Designing a minibinder against a bacterial nucleotidyltransferase domain-containing protein

The binder covers a surface formed by two target loops, part of an arginine-rich helix and the start of a strand. This patch of the bacterial nucleotidyltransferase domain-containing protein mixes tryptophan and proline rings with charged side chains. All structures here are computed rather than measured, so every effect on binding is a prediction.

Target sequence: MVENQTGQPDQAEPRRYDALAAAEHIPEMVDRIVAAFDPAKIILFGSHARGDAHRWSDVDLLVVFDEAVDIREMTVAIRRVLRDIPAPKDIVVTDTAHLAEHGREIGTVFRPALRTGRVLYERT

Starting binder, 63 residues: MRYKLFIYWEDDKPIVMARDEDKNVYDLTKKKSFIINGKTYDLEELEELDDMGLLSNVEVENV

Predicted starting complex, target first:
Amino acid sequence: MVENQTGQPDQAEPRRYDALAAAEHIPEMVDRIVAAFDPAKIILFGSHARGDAHRWSDVDLLVVFDEAVDIREMTVAIRRVLRDIPAPKDIVVTDTAHLAEHGREIGTVFRPALRTGRVLYERT
Amino acid sequence: MRYKLFIYWEDDKPIVMARDEDKNVYDLTKKKSFIINGKTYDLEELEELDDMGLLSNVEVENV
């Protein structure tokens, strides 16, 4: 149940939010990640990649590094450089070897990212 | 009820939003505290949780 400042339900209005407006920020998200962390590849996945995003759908990014990294520390670092972008975000960090070994496993985020994702950035 | 909380900054002011399962979004910016999974957090603590990606599906009692 959503309550307003006085504790009464329904007094706070849901904000209108267009998933297309969130998608407008994706190029900047990619640019910031590349500039700060130099990943090997960034893959957009989930509803934005499939074209069925709805109001307030997450921007789902898989960020792939050449070498193993501390997943937790890197995820935090990436989220910090994206902090002021007004979109819900889901950041998944991996590396090339792990993705090659596990990218086809059913039940992982990697399989749908590789099958229906869209590569937004790949280092040559 | 479960929500995704997300925080972004507008003109150096934090904006706190909660999205429910029906994709409605609620502005929580004026709240001074947040009751998440039974524990009370202030804004600074909430920001740390958001940086860690720990607000994707949480129980919030004072939306």
């Amino acid at each position: 149940m959503v309550e307003n400042q006085t504790g009464q339900p329904d007094q706070a209005e849901p904000r209108r939010y267009d998933a297309l407006a969130a998608a407008e920020h994706i190029p900047e998200m990619v640019d910031r990640i590349v500039a700060a962390f130099d990943p090997a590849k960034i893959i957009l996945f989930g509803s934005h990649a499939r074209g069925d995003a709805h109001r307030w759908s997450d921007v789902d990014l898989l960020v792939v590094f050449d070498e193993a990294v501390d997943i937790r520390e890197m995820t935090v670092a990436i989220r910090r450089v994206l902090r002021d972008i007004p979109a819900p975000k889901d950041i998944v960090v991996t590396d090339t070897a792990h993705l090659a070994e596990h990218g086809r496993e059913i039940g992982t985020v990697f399989r749908p990212a590789l099958r229906t994702g869209r590569v937004l950035y790949e280092r040559t | 009820m479960r929500y995704k909380l997300f925080i972004y900054w507008e003109d150096d002011k934090p904006i706190v939003m909660a999205r429910d399962e029906d994709k409605n979004v609620y502005d929580l910016t004026k709240k001074k505290s947040f009751i998440i999974n039974g524990k009370t957090y202030d804004l600074e603590e909430l920001e740390e949780l958001d940086d860690m990606g720990l607000l994707s599906n949480v129980e919030v009692e004072n939306v």

Each variant makes one change to the template, meaning the best binder so far, and is compared with it.

1. Q: The change is F to P at position 6, where the binder's first strand rests against target W56 and P88. Is this variant predicted to gain or lose affinity? A: It loses a great deal, and no reliable binding arrangement emerges. Proline removes the aromatic ring and a backbone NH, probably harming both the contact and the strand.

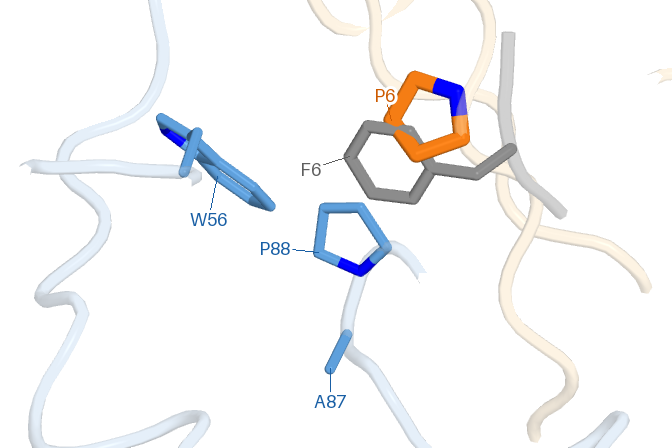
F to P at position 6, overlaid on the template's pose near W56, A87 and P88, with the old side chain gray, the new one orange and target residues blue. Each close-up shows one of several predicted models, with close polar atoms joined by dashes; the text follows the consensus of the predictions, so the two can differ.

2. Q: Loop residue K30 has no lasting contact with the target. Does K to Y at position 30 cost any predicted binding? A: No, it holds about level. The binder shifts, but tyrosine finds no regular partner either, so the template stays.

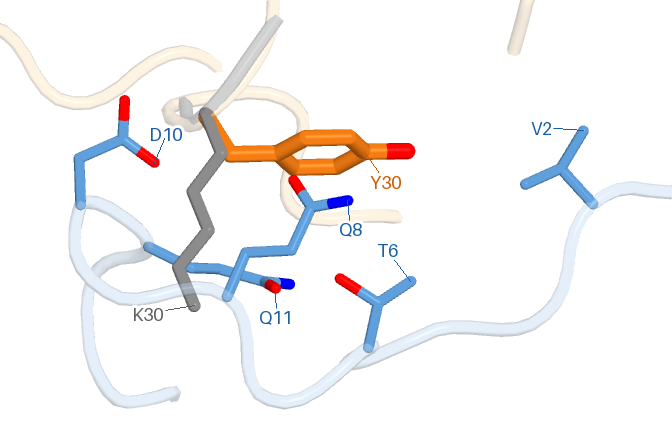
K to Y at position 30, with the old binder overlaid on the new pose near target V2, T6, Q8, D10 and Q11.

3. Q: With F to L at position 6, replacing the ring that meets target W56 and P88, does the modelled binder hold on more tightly? A: Seemingly not; its grip loosens, and its placement becomes uncertain. Leucine is hydrophobic but probably lacks the flat face these target rings favor.

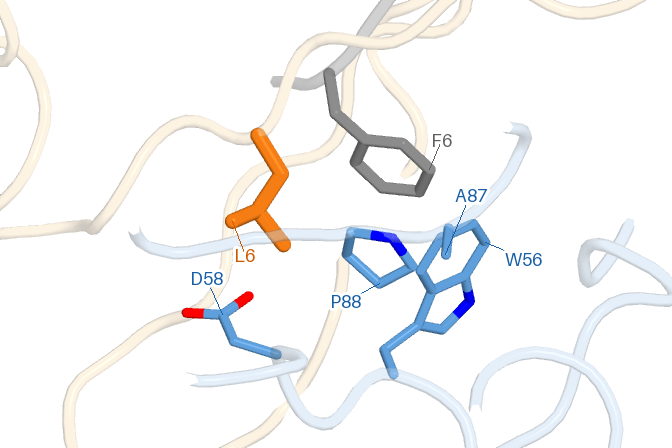
F to L at position 6, beside target W56, D58, A87 and P88.

4. Q: Does F to Y at position 6, at the same contact with target W56 and P88, enhance predicted binding? A: No, it reduces it sharply, leaving no dependable pose. The ring survives, so the added hydroxyl may be too bulky or polar for this spot.

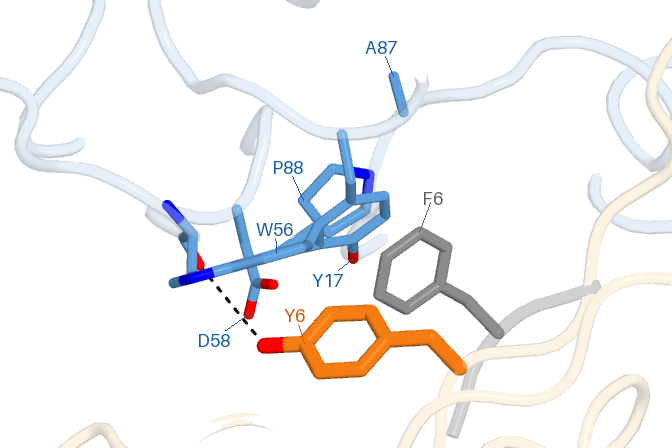
F to Y at position 6, beside target Y17, W56, D58, A87 and P88.

5. Q: M52, in the binder's helix, leans on target V76. Rate M to A at position 52 for predicted binding: helps, hurts or neutral? A: Neutral. Alanine only grazes V76, suggesting that the methionine contact contributes little. The template stays.

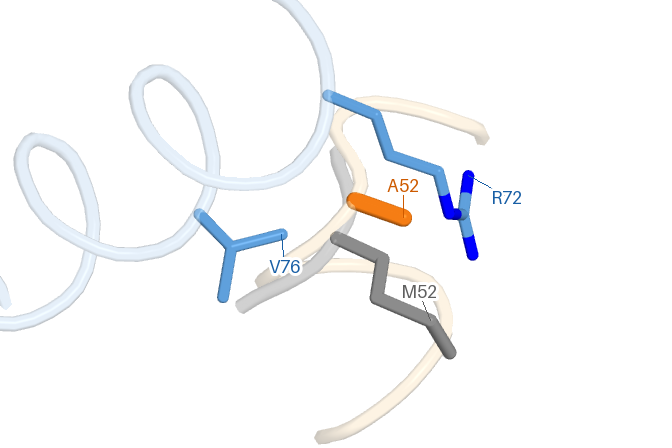
M to A at position 52, beside target R72 and V76.

6. Q: I7, in the first strand, just brushes target R83. Does I to Y at position 7 gain or lose predicted affinity? A: It loses affinity, and the binder cannot be placed with confidence. So faint a contact hardly explains this; the larger ring might disturb the binder's own packing.

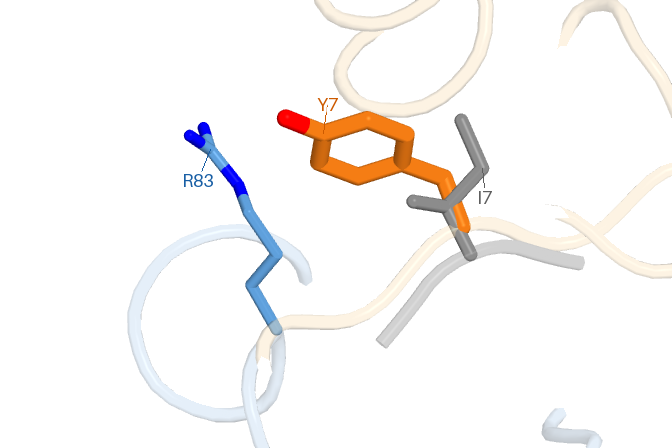
I to Y at position 7, beside target R83.

7. Q: E10, also in the first strand, has no regular target partner. Does E to K at position 10 cost any predicted binding? A: No, it brings a large gain, and this variant becomes the template. K10 has no steady partner either, but the pose shifts and binder W9 gains a backbone-to-backbone hydrogen bond with target R83. That bond may contribute, though the contacts do not show how the charge reversal promotes it.

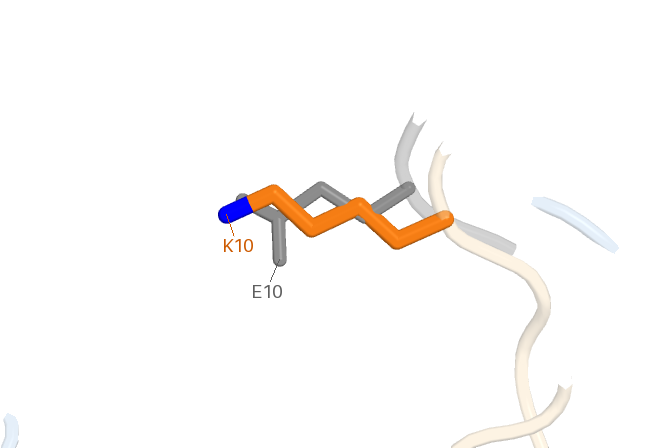
E to K at position 10, with no target residue close enough to be drawn.

8. Q: V25, in the binder's third strand, lies against target W56. Does V to K at position 25 give a tighter modelled hold? A: Seemingly not; the grip weakens greatly and no convincing pose remains. A long, charged side chain is probably a poor replacement for valine's compact hydrophobic contact with tryptophan.

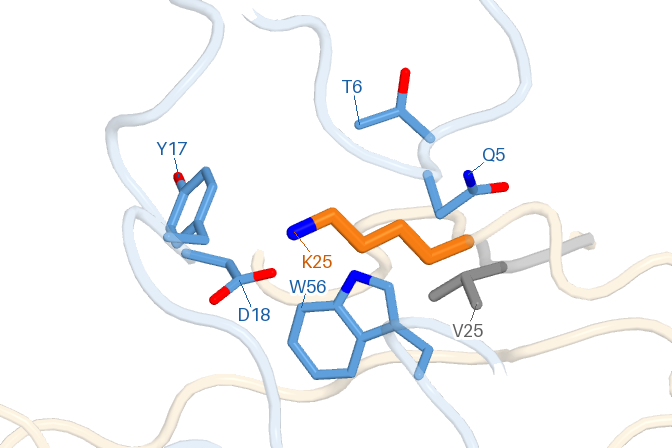
V to K at position 25, with target Q5, T6, Y17, D18 and W56.

9. Q: K23, in that same strand, touches target H54. Does K to G at position 23 enhance predicted binding? A: No, it is essentially unaltered. Glycine gives up the contact, which therefore looks dispensable. The template keeps K23.

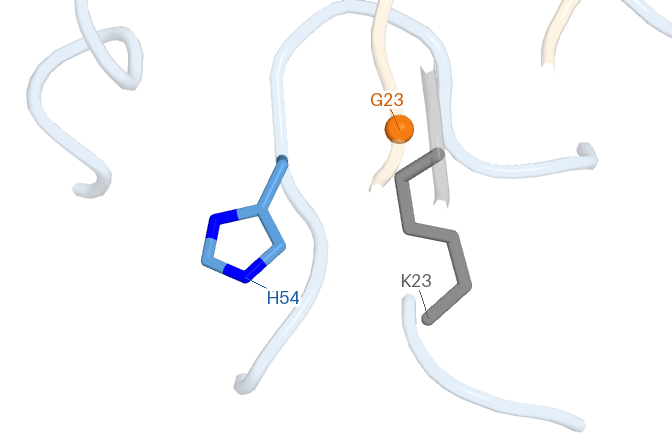
K to G at position 23, beside target H54.

10. Q: Y8, in the first strand, sits against target P86. Rate Y to Q at position 8: is it predicted to help, hurt or be neutral? A: It hurts badly, and the binding arrangement becomes doubtful. Aromatic faces stack well on proline, and flexible, polar glutamine probably cannot substitute.

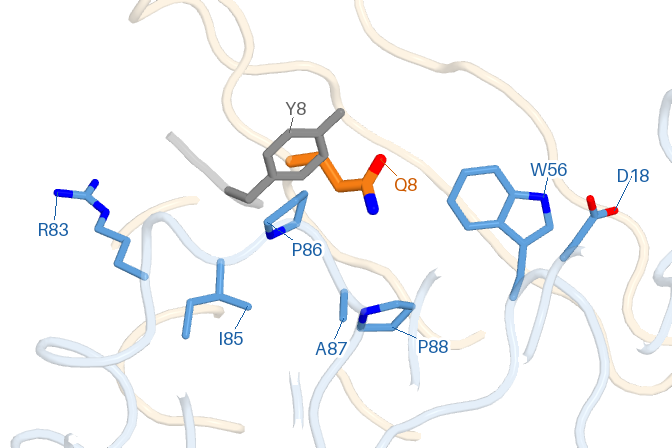
Y to Q at position 8, with target D18, W56, R83, I85, P86, A87 and P88.

11. Q: Helix residue D51 touches target R80 and forms a salt bridge with it. Does D to E at position 51 gain or lose predicted affinity? A: Neither; affinity is roughly conserved. Glutamate keeps both interactions and reaches target V76, while binder M52 loses its V76 contact. Either acid seems to serve, and the template retains D51.

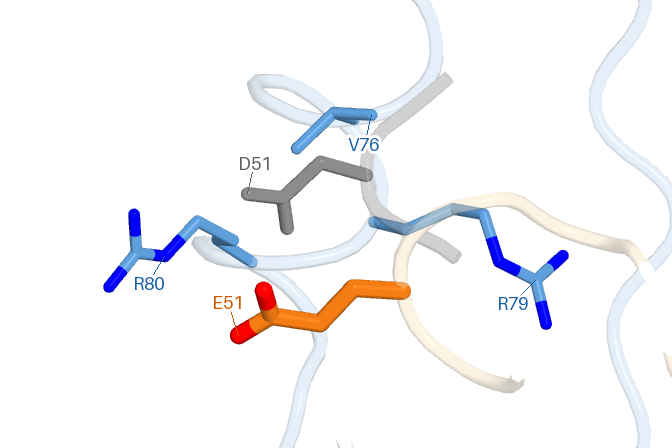
D to E at position 51, beside target V76, R79 and R80.

12. Q: In the K10 template, F6 contacts target W56, A87 and P88. Does F to L at position 6 cost predicted binding here? A: Yes, a great deal, again with no trustworthy pose. Even the improved template appears to depend on phenylalanine's shape.

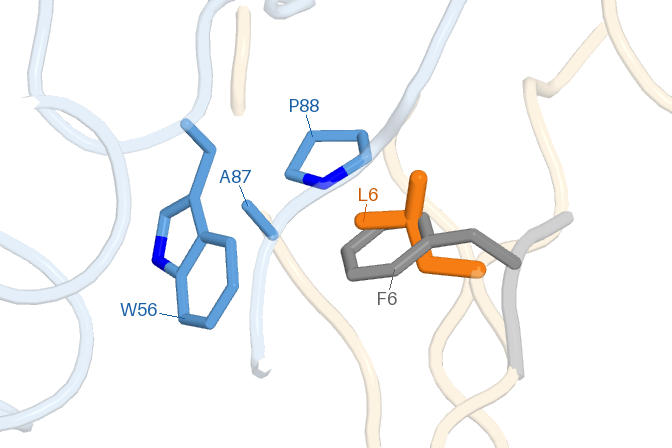
F to L at position 6, overlaid on the template's pose near target W56, A87 and P88.

13. Q: Does Y to F at position 8, where the binder meets target P86, tighten the modelled hold? A: Seemingly yes, and F8 joins K10 in the template. Phenylalanine keeps the P86 contact and adds target I85. Dropping the hydroxyl may let the ring settle closer to this nonpolar stretch.

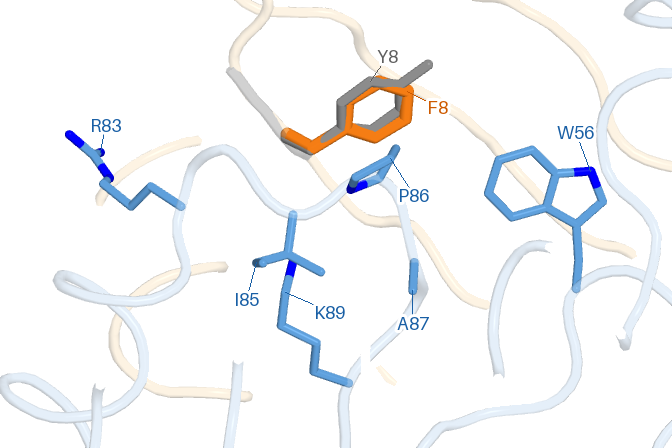
Y to F at position 8, with the old binder overlaid on the new pose near target W56, R83, I85, P86, A87 and K89.

14. Q: In this template, helix residue E47 forms a salt bridge with target R83. Does E to W at position 47 enhance predicted binding? A: No, it reduces it greatly. Tryptophan lies against R83 but cannot pair with its charge. The lost pairing, the added bulk or both may be responsible.

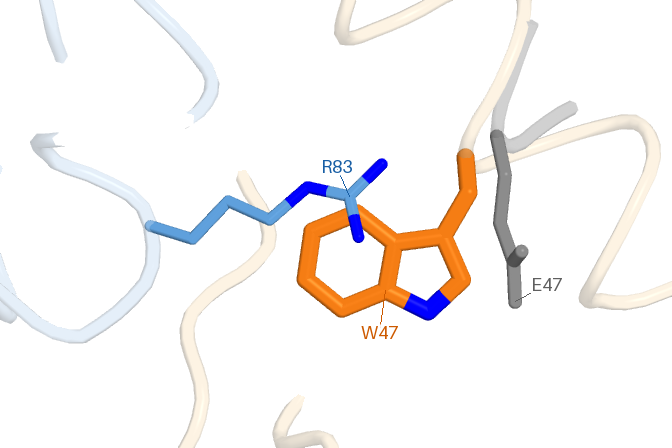
E to W at position 47, beside target R83.

15. Q: Helix residue D50 makes a salt bridge and a backbone hydrogen bond with target R79. Rate D to N at position 50 for predicted binding: helps, hurts or neutral? A: It helps, and N50 enters the template. The hydrogen bond persists while the salt bridge disappears. The contacts do not explain the gain, but the charge appears unnecessary here.

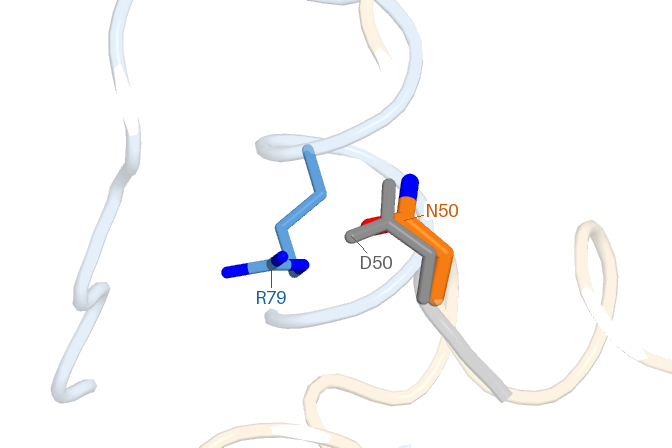
D to N at position 50, beside target R79.

16. Q: Binder F8 rests on target I85 and P86. Does F to L at position 8 gain or lose predicted affinity? A: It loses heavily. The pose shifts, and leucine touches target W56, P86 and A87. Binder E47 and D51 gain salt bridges to target R83, but binder K4 loses its contact with target P88, and W9 its backbone bond to R83. As with glutamine, the missing aromatic ring is the likely cause.

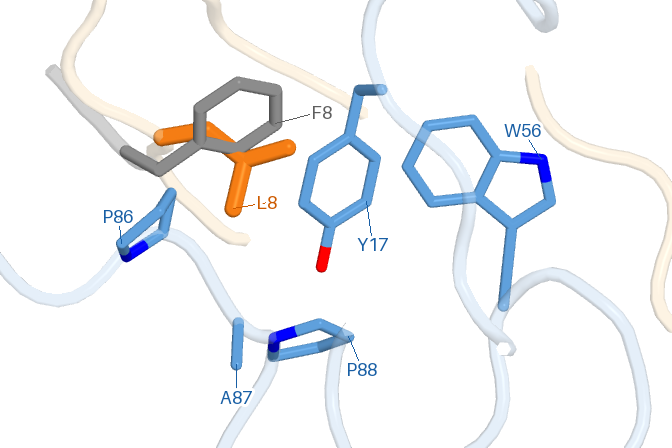
F to L at position 8, with the old binder overlaid on the new pose near target Y17, W56, P86, A87 and P88.

17. Q: Binder D51 touches target R80 and pairs with its charge. Does D to F at position 51 cost any predicted binding? A: Yes, the loss is large. The binder shifts, and phenylalanine touches target V76, R79, R80 and R83 without a salt bridge. Since glutamate is tolerated, this position probably needs negative charge more than broad contact.

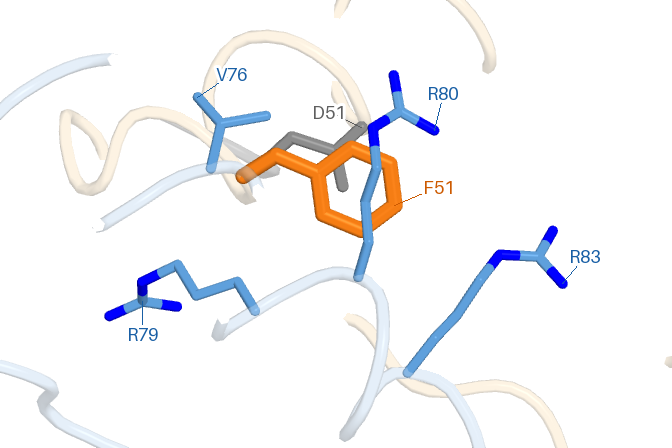
D to F at position 51, beside target V76, R79, R80 and R83.

The best design carries E to K at position 10, Y to F at position 8 and D to N at position 50. It is predicted to bind far better than the starting binder, with a confidently modelled interface.

Final binder: MRYKLFIFWKDDKPIVMARDEDKNVYDLTKKKSFIINGKTYDLEELEELNDMGLLSNVEVENV

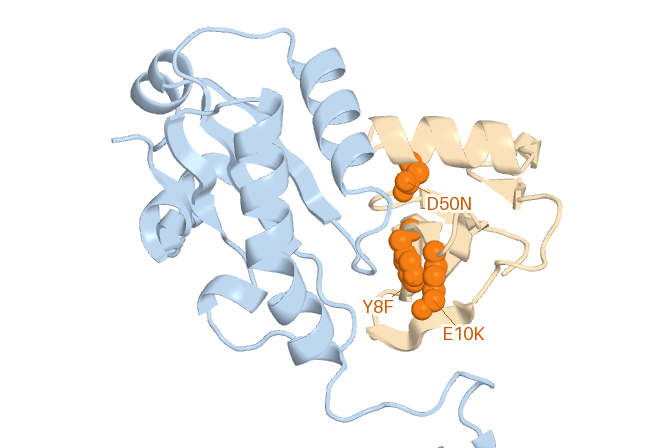
The whole final complex, with the target pale blue, the binder pale orange and side chains that differ from the start as orange spheres.

The predictions favor two phenylalanines on the binder's first strand: F6 against target W56 and P88, and F8 against target I85 and P86. They also favor a small hydrophobic residue at binder position 25 facing W56, an acid at 51 facing target R80, asparagine over aspartate at 50, and lysine over glutamate at 10.

Other modelled contacts are never changed directly, so their importance is untested. Binder K4 and R19 form salt bridges with target D58 and hydrogen bonds to the target backbone at K89 and W56, respectively. Binder M17 rests on W56, and W9 bonds to the backbone of target R83.

Binder positions 23, 30 and 52 tolerate the changes tried. The predictions argue against proline, leucine or tyrosine at 6, tyrosine at 7, glutamine or leucine at 8, lysine at 25, and bulky aromatics in place of the acids at 47 and 51.